# Edits to a minibinder against a Bacteroidota phosphohistidine phosphatase

The target is a phosphohistidine phosphatase from Bacteroidota, and the sequence used here may represent one domain of it. Its binding site is formed largely by loops and includes a cluster of arginines and histidines, several lysines and a tryptophan.

Target sequence: MKTLTLMRHAKSSWKDAGLNDLDRPLIQKGLSRTRLIIDHLKDKDFNPEYIITSNAVRAMETARIMAHAFGIAEEFVRVEKLMYTADADNFYDHCYDLPEKVTHTLIVGHNPAITNFVNFFLKQKIDYLPTSGIVRIDFSTDKWEDIPISGGKVSLMVYPKMLK

Starting binder, 80 residues: MSKREVSEEEVEQFYSRYLRLAKKHGVKPTMTEEQIEKFLKYLKKRGSYFSEDFDELSDEEMEDFIDDALYVLKEYFGIQ

Backbone model:
Amino acid sequence: MKTLTLMRHAKSSWKDAGLNDLDRPLIQKGLSRTRLIIDHLKDKDFNPEYIITSNAVRAMETARIMAHAFGIAEEFVRVEKLMYTADADNFYDHCYDLPEKVTHTLIVGHNPAITNFVNFFLKQKIDYLPTSGIVRIDFSTDKWEDIPISGGKVSLMVYPKMLK
Amino acid sequence: MSKREVSEEEVEQFYSRYLRLAKKHGVKPTMTEEQIEKFLKYLKKRGSYFSEDFDELSDEEMEDFIDDALYVLKEYFGIQ
């Protein structure tokens, strides 16, 4: 079984007109809400071994927080420029060459692509994945290269509003 | 009812909420109403499943959509 968890980056600043989108940083509210998510996940047998993140500052900072919280060494955190421009169909392209010993990968990405990806697996569609929102999907395969043609099932869904 | 078309009301609701939040936070707004219309049309065309009532969203939920709008306008429309 391979598990893919989709996470939208934490809440970030939209308040500095001089910054490029790529450089918008997290805000304190985003940090505290991500901590709520982490505390919840620690009760749920949530053990990611690898992280793929876009190169947006907000995504990389979210990925580093998650890596620290779950004991993931920097060598298992991959920054993918193409994740910043990814369509939902492109998420599988970043998983093809993952080490086979890795069974659970966390992707930190952006809407609308991340919402469109997770909605494929949901019977009841969501309007959008909130910042710091988490959807874990279990795939019926032992090979990363086969996840696009494998059955996927949502096994966990949580976002900050659900916790307060 | 079809969710493929964006109404003038939806654009106005988003824009009014955006301007109010920008004022609340002392932020100079950078998106125009026309750009917000492009963003909402993009969401509906790309199959994003969205409630059509922006007036029912909390300020925090609205901020998450503002984040999406800035990203989409930059990456898919080349707008700063």

All structures described here are computed, and every gain, loss or lack of change is likewise an estimate and not a measurement. Each variant is made from the current lead, the best design up to that point, and is compared with it.

## L21Y

Leu21, in binder helix 1, rests against target Trp14 and is replaced by tyrosine. The modelled interaction gets weaker, so the starting design remains the current lead. Tyr21 still meets Trp14, and binder Glu63 gains a salt bridge to target Lys29. However, binder His25 loses target Trp14 and Lys15, and binder Thr30 loses target Ala17. The larger ring may push its neighbours away from this target loop.

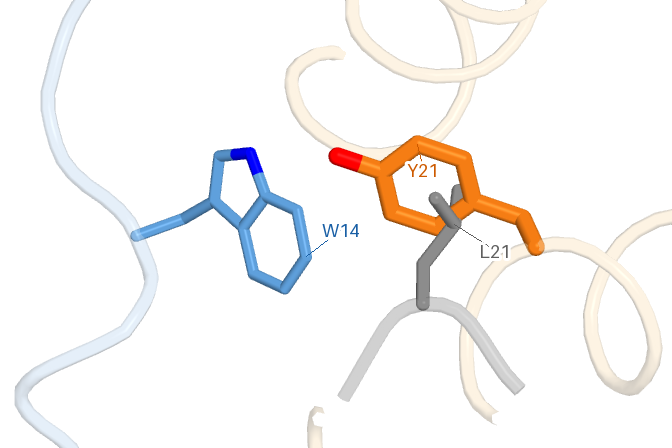
L21Y beside target Trp14, with the old side chain in gray, the new one in orange and the target in blue. Throughout, dashed lines are the polar contacts of just the one model drawn; the description keeps to bonds found in a majority of the models.

## T30I + D68G

This variant changes binder Thr30, a loop residue touching target Ala17, and binder Asp68, which forms a salt bridge from helix 3 to target Arg8. The result is a far weaker modelled interaction, and the binder cannot be placed reliably. Glycine removes the charge and tends to destabilize helices, which makes D68G a plausible cause, although the pair does not separate the two edits.

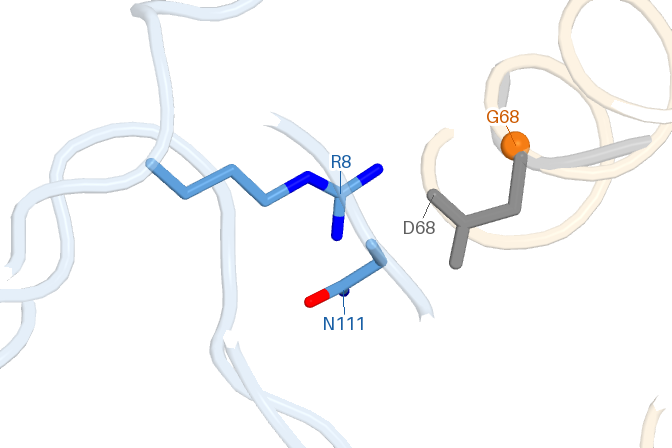
D68G with target Arg8 and Asn111, the variant superimposed on the earlier design's pose.

## I66Y

Tyrosine replaces Ile66 of binder helix 3, another neighbour of target Trp14. The modelled interaction stays about the same, and the edit is not kept. Tyr66 maintains the tryptophan contact, while binder Glu63 loses its salt bridge to target Lys11. The position appears to accept either an aliphatic or an aromatic side chain.

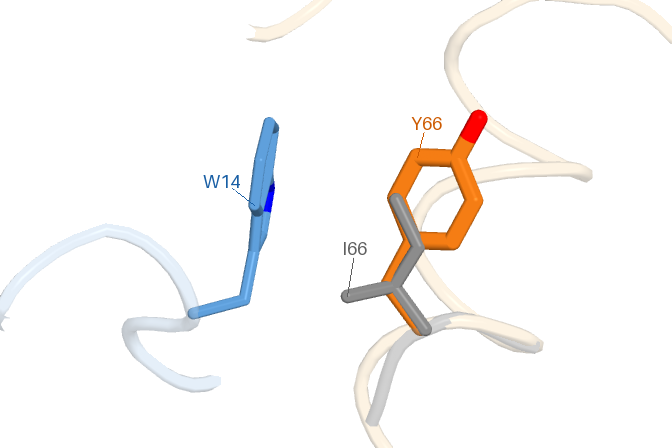
I66Y next to target Trp14.

## Y76K

Late in binder helix 3, Tyr76 hydrogen-bonds to the backbone of target Thr85. With lysine in its place the modelled interaction gets stronger, and this variant becomes the current lead. Lys76 preserves the hydrogen bond and adds a salt bridge to target Asp87. The gain probably arises because lysine can both donate a hydrogen bond and complement a nearby negative charge.

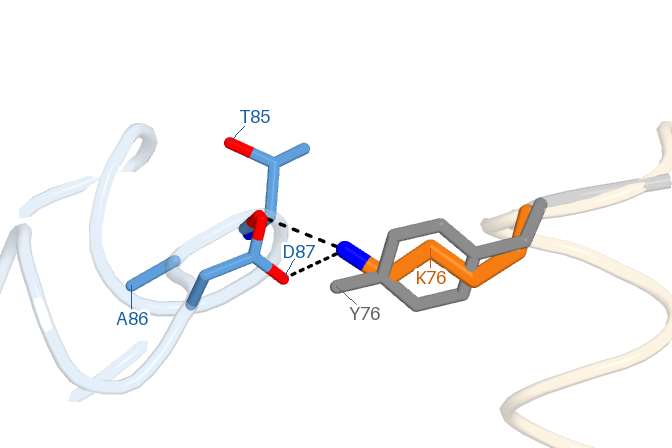
Y76K with target Thr85, Ala86 and Asp87.

## E63W

Glu63 in binder helix 3 pairs with target Lys11 and lies against target Trp14. Changing it to tryptophan makes the modelled interaction much weaker. No dependable bound arrangement emerges, so the new contacts are unknown. The edit removes an acid beside a lysine and introduces a bulky ring that may not fit next to Trp14.

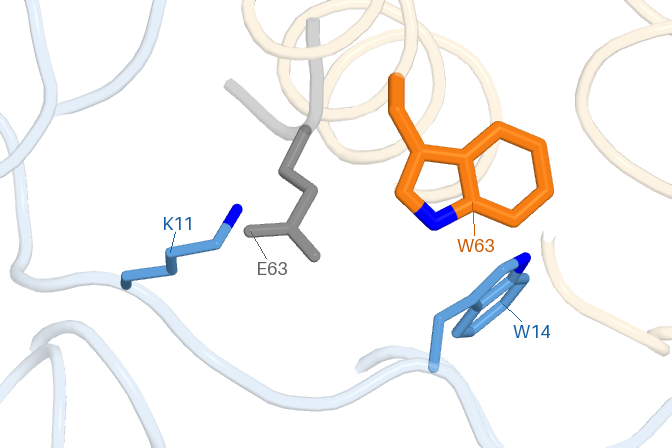
E63W with target Lys11 and Trp14.

## D68Q

Binder Asp68, which in the current lead pairs with target Arg8 and touches target Asn111, becomes glutamine. The modelled interaction weakens sharply, leaving the binder's position uncertain. Glutamine is polar but neutral and one carbon longer, so polarity alone seems unable to replace a short, charged side chain here.

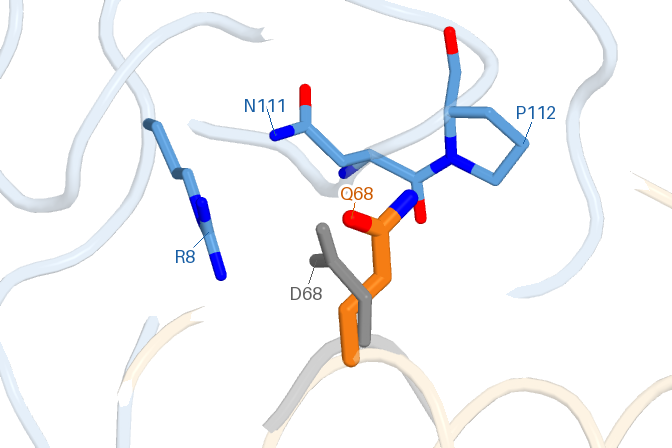
D68Q with target Arg8, Asn111 and Pro112, the variant overlaid on the earlier design's pose.

## V27L + L70E

Binder Val27, a loop residue against target Lys15, becomes leucine, while Leu70 in binder helix 3, which contacts target Trp14 and Arg24, becomes glutamate. Together the edits give a much weaker modelled interaction with no well-defined complex. Glutamate could in principle pair with the arginine, but placing a charge against the tryptophan may cost more than it returns. A contribution from V27L cannot be excluded.

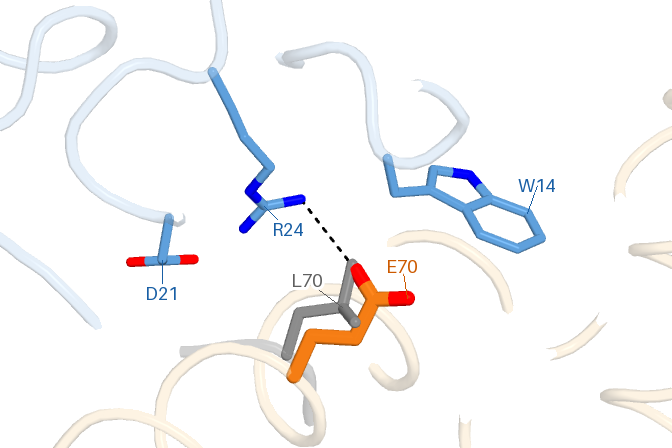
L70E with target Trp14, Asp21 and Arg24.

## D64Q

Asp64 in binder helix 3 forms a salt bridge with target Lys11, hydrogen-bonds to both the side chain and backbone of target Thr131, and bonds to target Arg8 through its own backbone. On substitution with glutamine, the modelled interaction becomes far weaker. The binder has no trustworthy placement, probably because a longer, neutral side chain cannot serve Lys11 and Thr131 at once.

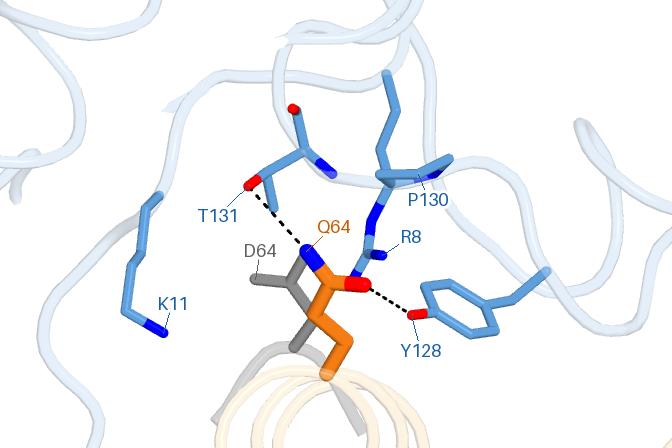
D64Q among target Arg8, Lys11, Tyr128, Pro130 and Thr131.

## Y18R + F50R

Arginine replaces two aromatic binder residues: Tyr18 in helix 1, which lies against target Trp14, and Phe50 in a loop, which grazes target Asp127. The modelled interaction gets weaker. Arg18 makes no lasting contact, and Arg50 only brushes target Asn119, Lys125, Ile126 and Asp127. Binder Thr30, Asp67 and Tyr71 also lose their respective contacts with target Ala17, Arg58 and Asn111. Lost packing around Trp14 and added positive charge near a basic site could both contribute, and neither edit can be singled out.

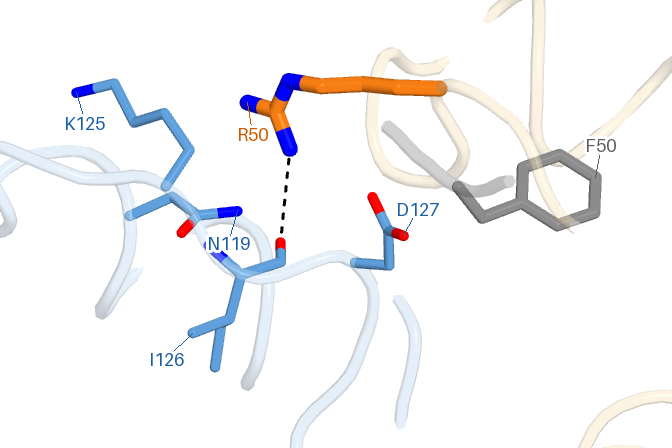
F50R with target Asn119, Lys125, Ile126 and Asp127.

## D68F

Phenylalanine is placed at binder position 68, where aspartate engages target Arg8 and Asn111. A large weakening of the modelled interaction follows, and the bound position cannot be assigned with confidence. Variants with glycine, glutamine and phenylalanine here differ widely in side-chain size yet fare alike, which points to the missing carboxylate as the likely common cause.

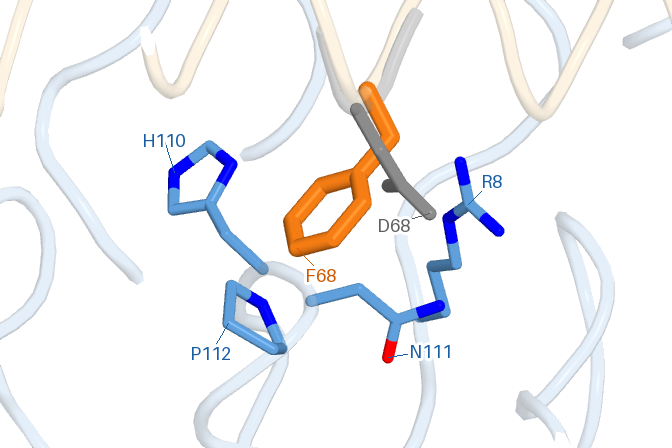
D68F with target Arg8, His110, Asn111 and Pro112, the variant superimposed on the earlier design's pose.

## Y42L

Tyr42 in binder helix 2 sits against target Pro112 and is exchanged for leucine. This leaves the modelled interaction weaker. Leu42 makes only a glancing contact with the proline. Aromatic rings often stack well on proline, and the shorter leucine probably cannot supply the same reach or flat surface.

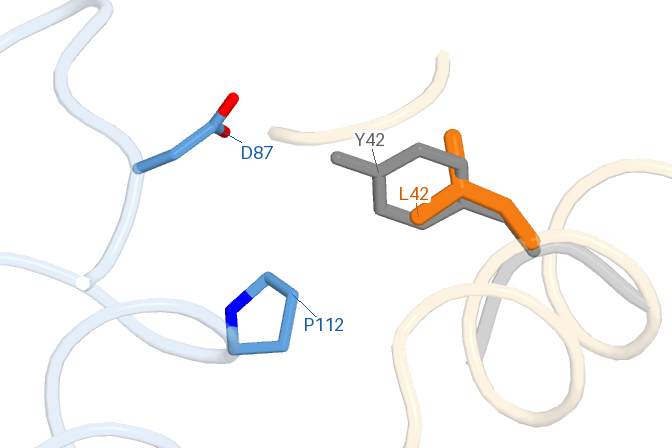
Y42L with target Asp87 and Pro112.

## D64T

Threonine replaces binder Asp64, the partner of target Arg8, Lys11 and Thr131. The modelled interaction is much weaker, and no reliable complex is obtained. Threonine is short and can form hydrogen bonds, so the result suggests that compactness is not enough without the charge. Its branched side chain may also suit the helix poorly.

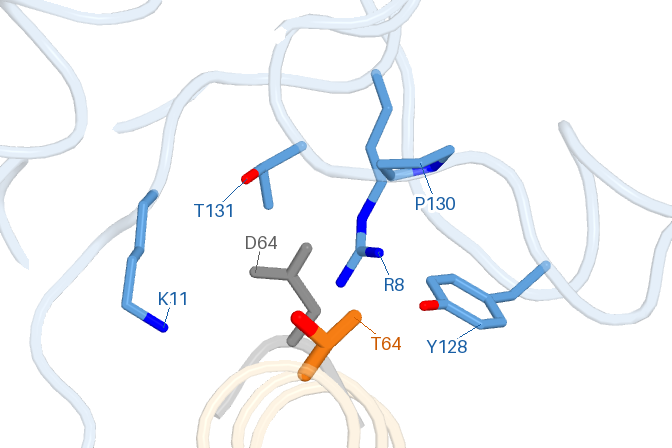
D64T among target Arg8, Lys11, Tyr128, Pro130 and Thr131.

## E60D

Glu60, early in binder helix 3, forms salt bridges with target Lys29, Arg33 and Lys164, and its backbone hydrogen-bonds to target Lys11. Shortening it to aspartate makes the modelled interaction stronger, and the current lead now carries E60D + Y76K. Asp60 keeps the bonds to Lys11, Lys29 and Arg33 but gives up Lys164. Elsewhere, binder Ser51 gains a hydrogen bond to target Asp127, and binder Gln80 meets target Asp21. A less flexible acid may be cheaper to hold in place, but the contacts do not clearly explain the gain.

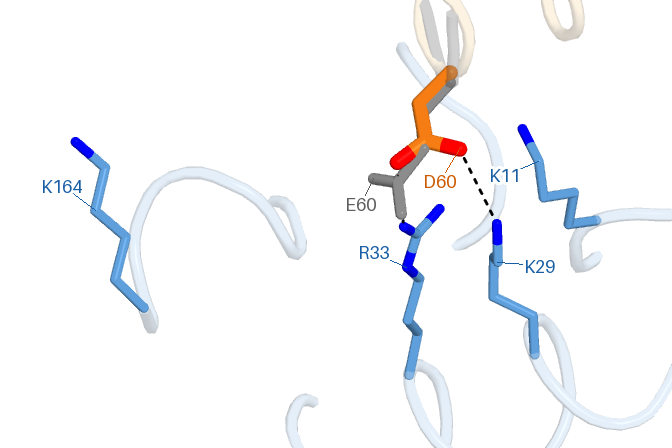
E60D with target Lys11, Lys29, Arg33 and Lys164.

## D64Q in the E60D + Y76K background

Binder Asp64 has the same partners in the current lead as before, target Arg8, Lys11 and Thr131, and is changed to glutamine. Here too the modelled interaction gets far weaker, though this time the contacts can be examined. Gln64 bonds to Arg8 and the Thr131 backbone and touches target Tyr128 and Pro130, but it loses the Lys11 salt bridge and the bond to the Thr131 side chain.

Binder Asp60 trades its backbone bond to Lys11 and its bridge to target Lys29 for a bridge to Lys11. Binder Ser51 loses target Asp127, while binder Asp67 gains a bond to target Ser12. The new contacts apparently do not make up for the network around the aspartate.

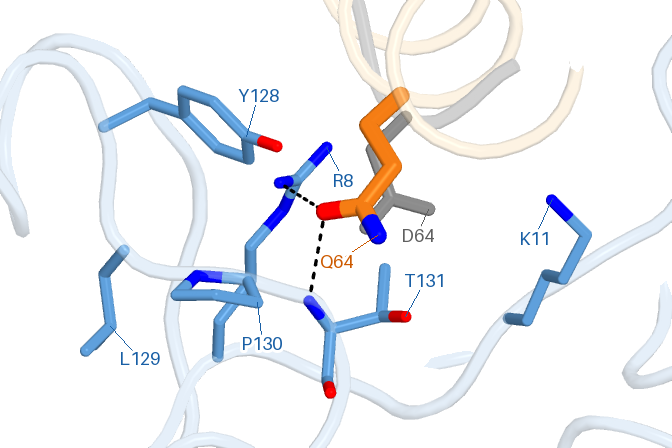
D64Q with target Arg8, Lys11, Tyr128, Leu129, Pro130 and Thr131.

## F65L

Phe65 of binder helix 3, which lies against target Tyr128, becomes leucine. There is little change in the modelled interaction, and the current lead keeps phenylalanine. Leu65 still reaches Tyr128, although binder Gln80 loses its contact with target Asp21. A nonpolar surface seems sufficient here, with no need for a ring.

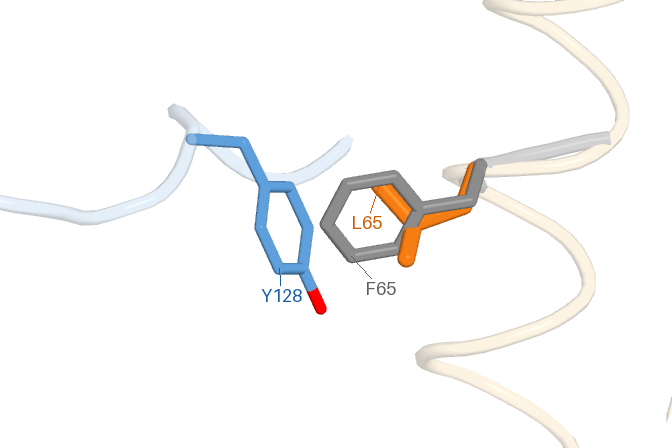
F65L next to target Tyr128.

## Y71H + E75A

In binder helix 3, Tyr71 becomes histidine and Glu75 becomes alanine. The tyrosine hydrogen-bonds to the backbone of target Tyr84 and contacts target Tyr84, His110 and Asn111, while the glutamate lies against target Tyr84 and Thr85. The modelled interaction gets stronger, and both edits join the current lead.

His71 retains the Tyr84 and His110 contacts, gives up Asn111 and adds a hydrogen bond to target Arg58. Ala75 touches the same residues as the glutamate did. Binder Asp60, Asp64 and Asp67 gain contacts with target Lys11, Arg8 and Ser12, respectively, while binder Ser51 loses target Asp127. The smaller side chains may let the helix settle more snugly, but their separate contributions are unknown.

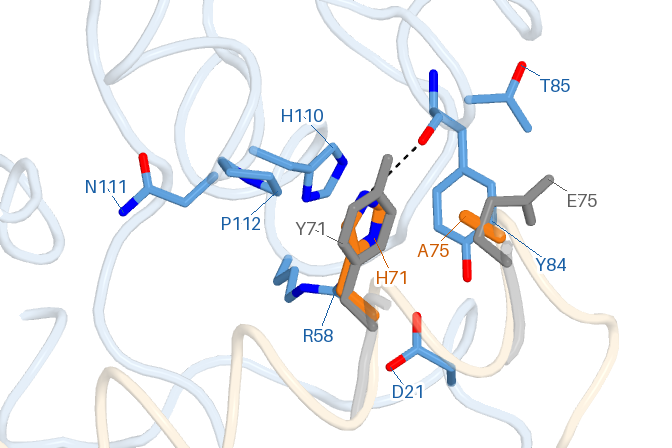
Y71H + E75A with target Asp21, Arg58, Tyr84, Thr85, His110, Asn111 and Pro112.

## E60D + Y71H + E75A + Y76K

The best design of the series combines these four edits, all in helix 3, and its modelled interaction is far stronger than that of the starting binder.

Final sequence: MSKREVSEEEVEQFYSRYLRLAKKHGVKPTMTEEQIEKFLKYLKKRGSYFSEDFDELSDDEMEDFIDDALHVLKAKFGIQ

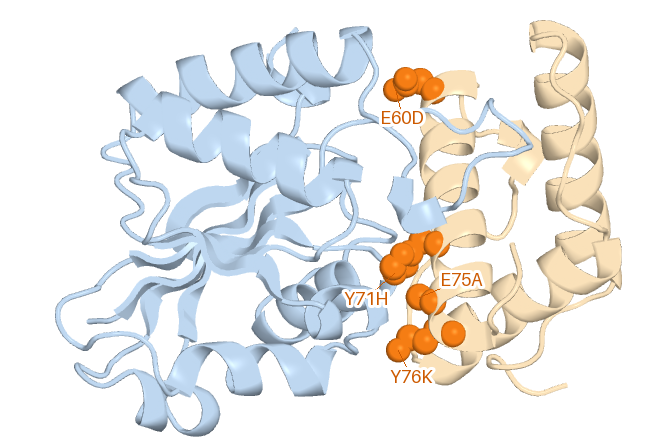
The whole final complex, with the target in pale blue, the binder in pale orange and side chains that differ from the start as orange spheres.

The predictions favor a binder that presents an acidic helix face to the target's basic residues. Binder Asp64 serves target Lys11 and Thr131, binder Asp68 serves target Arg8, and neither tolerates any replacement tried. Binder Glu63 also pairs with Lys11, and aspartate is preferred to glutamate at position 60. Binder Asp67 bridges target Arg8, Arg24 and Arg58 and looks central, although no variant tests it. Farther along the helix, the favored residues are histidine at 71 together with alanine at 75, and lysine at 76 facing target Asp87.

Around this charged centre, the predictions favor nonpolar or aromatic side chains at binder positions 18, 21, 66 and 70 against target Trp14, and tyrosine over leucine at 42 against target Pro112. Positions 65 and 66 allow some latitude. The changes to avoid are neutral residues at 64 or 68 and bulky rings at 21 or 63. New charges at 18, 50 or 70 also look unfavorable, although that evidence comes only from paired edits.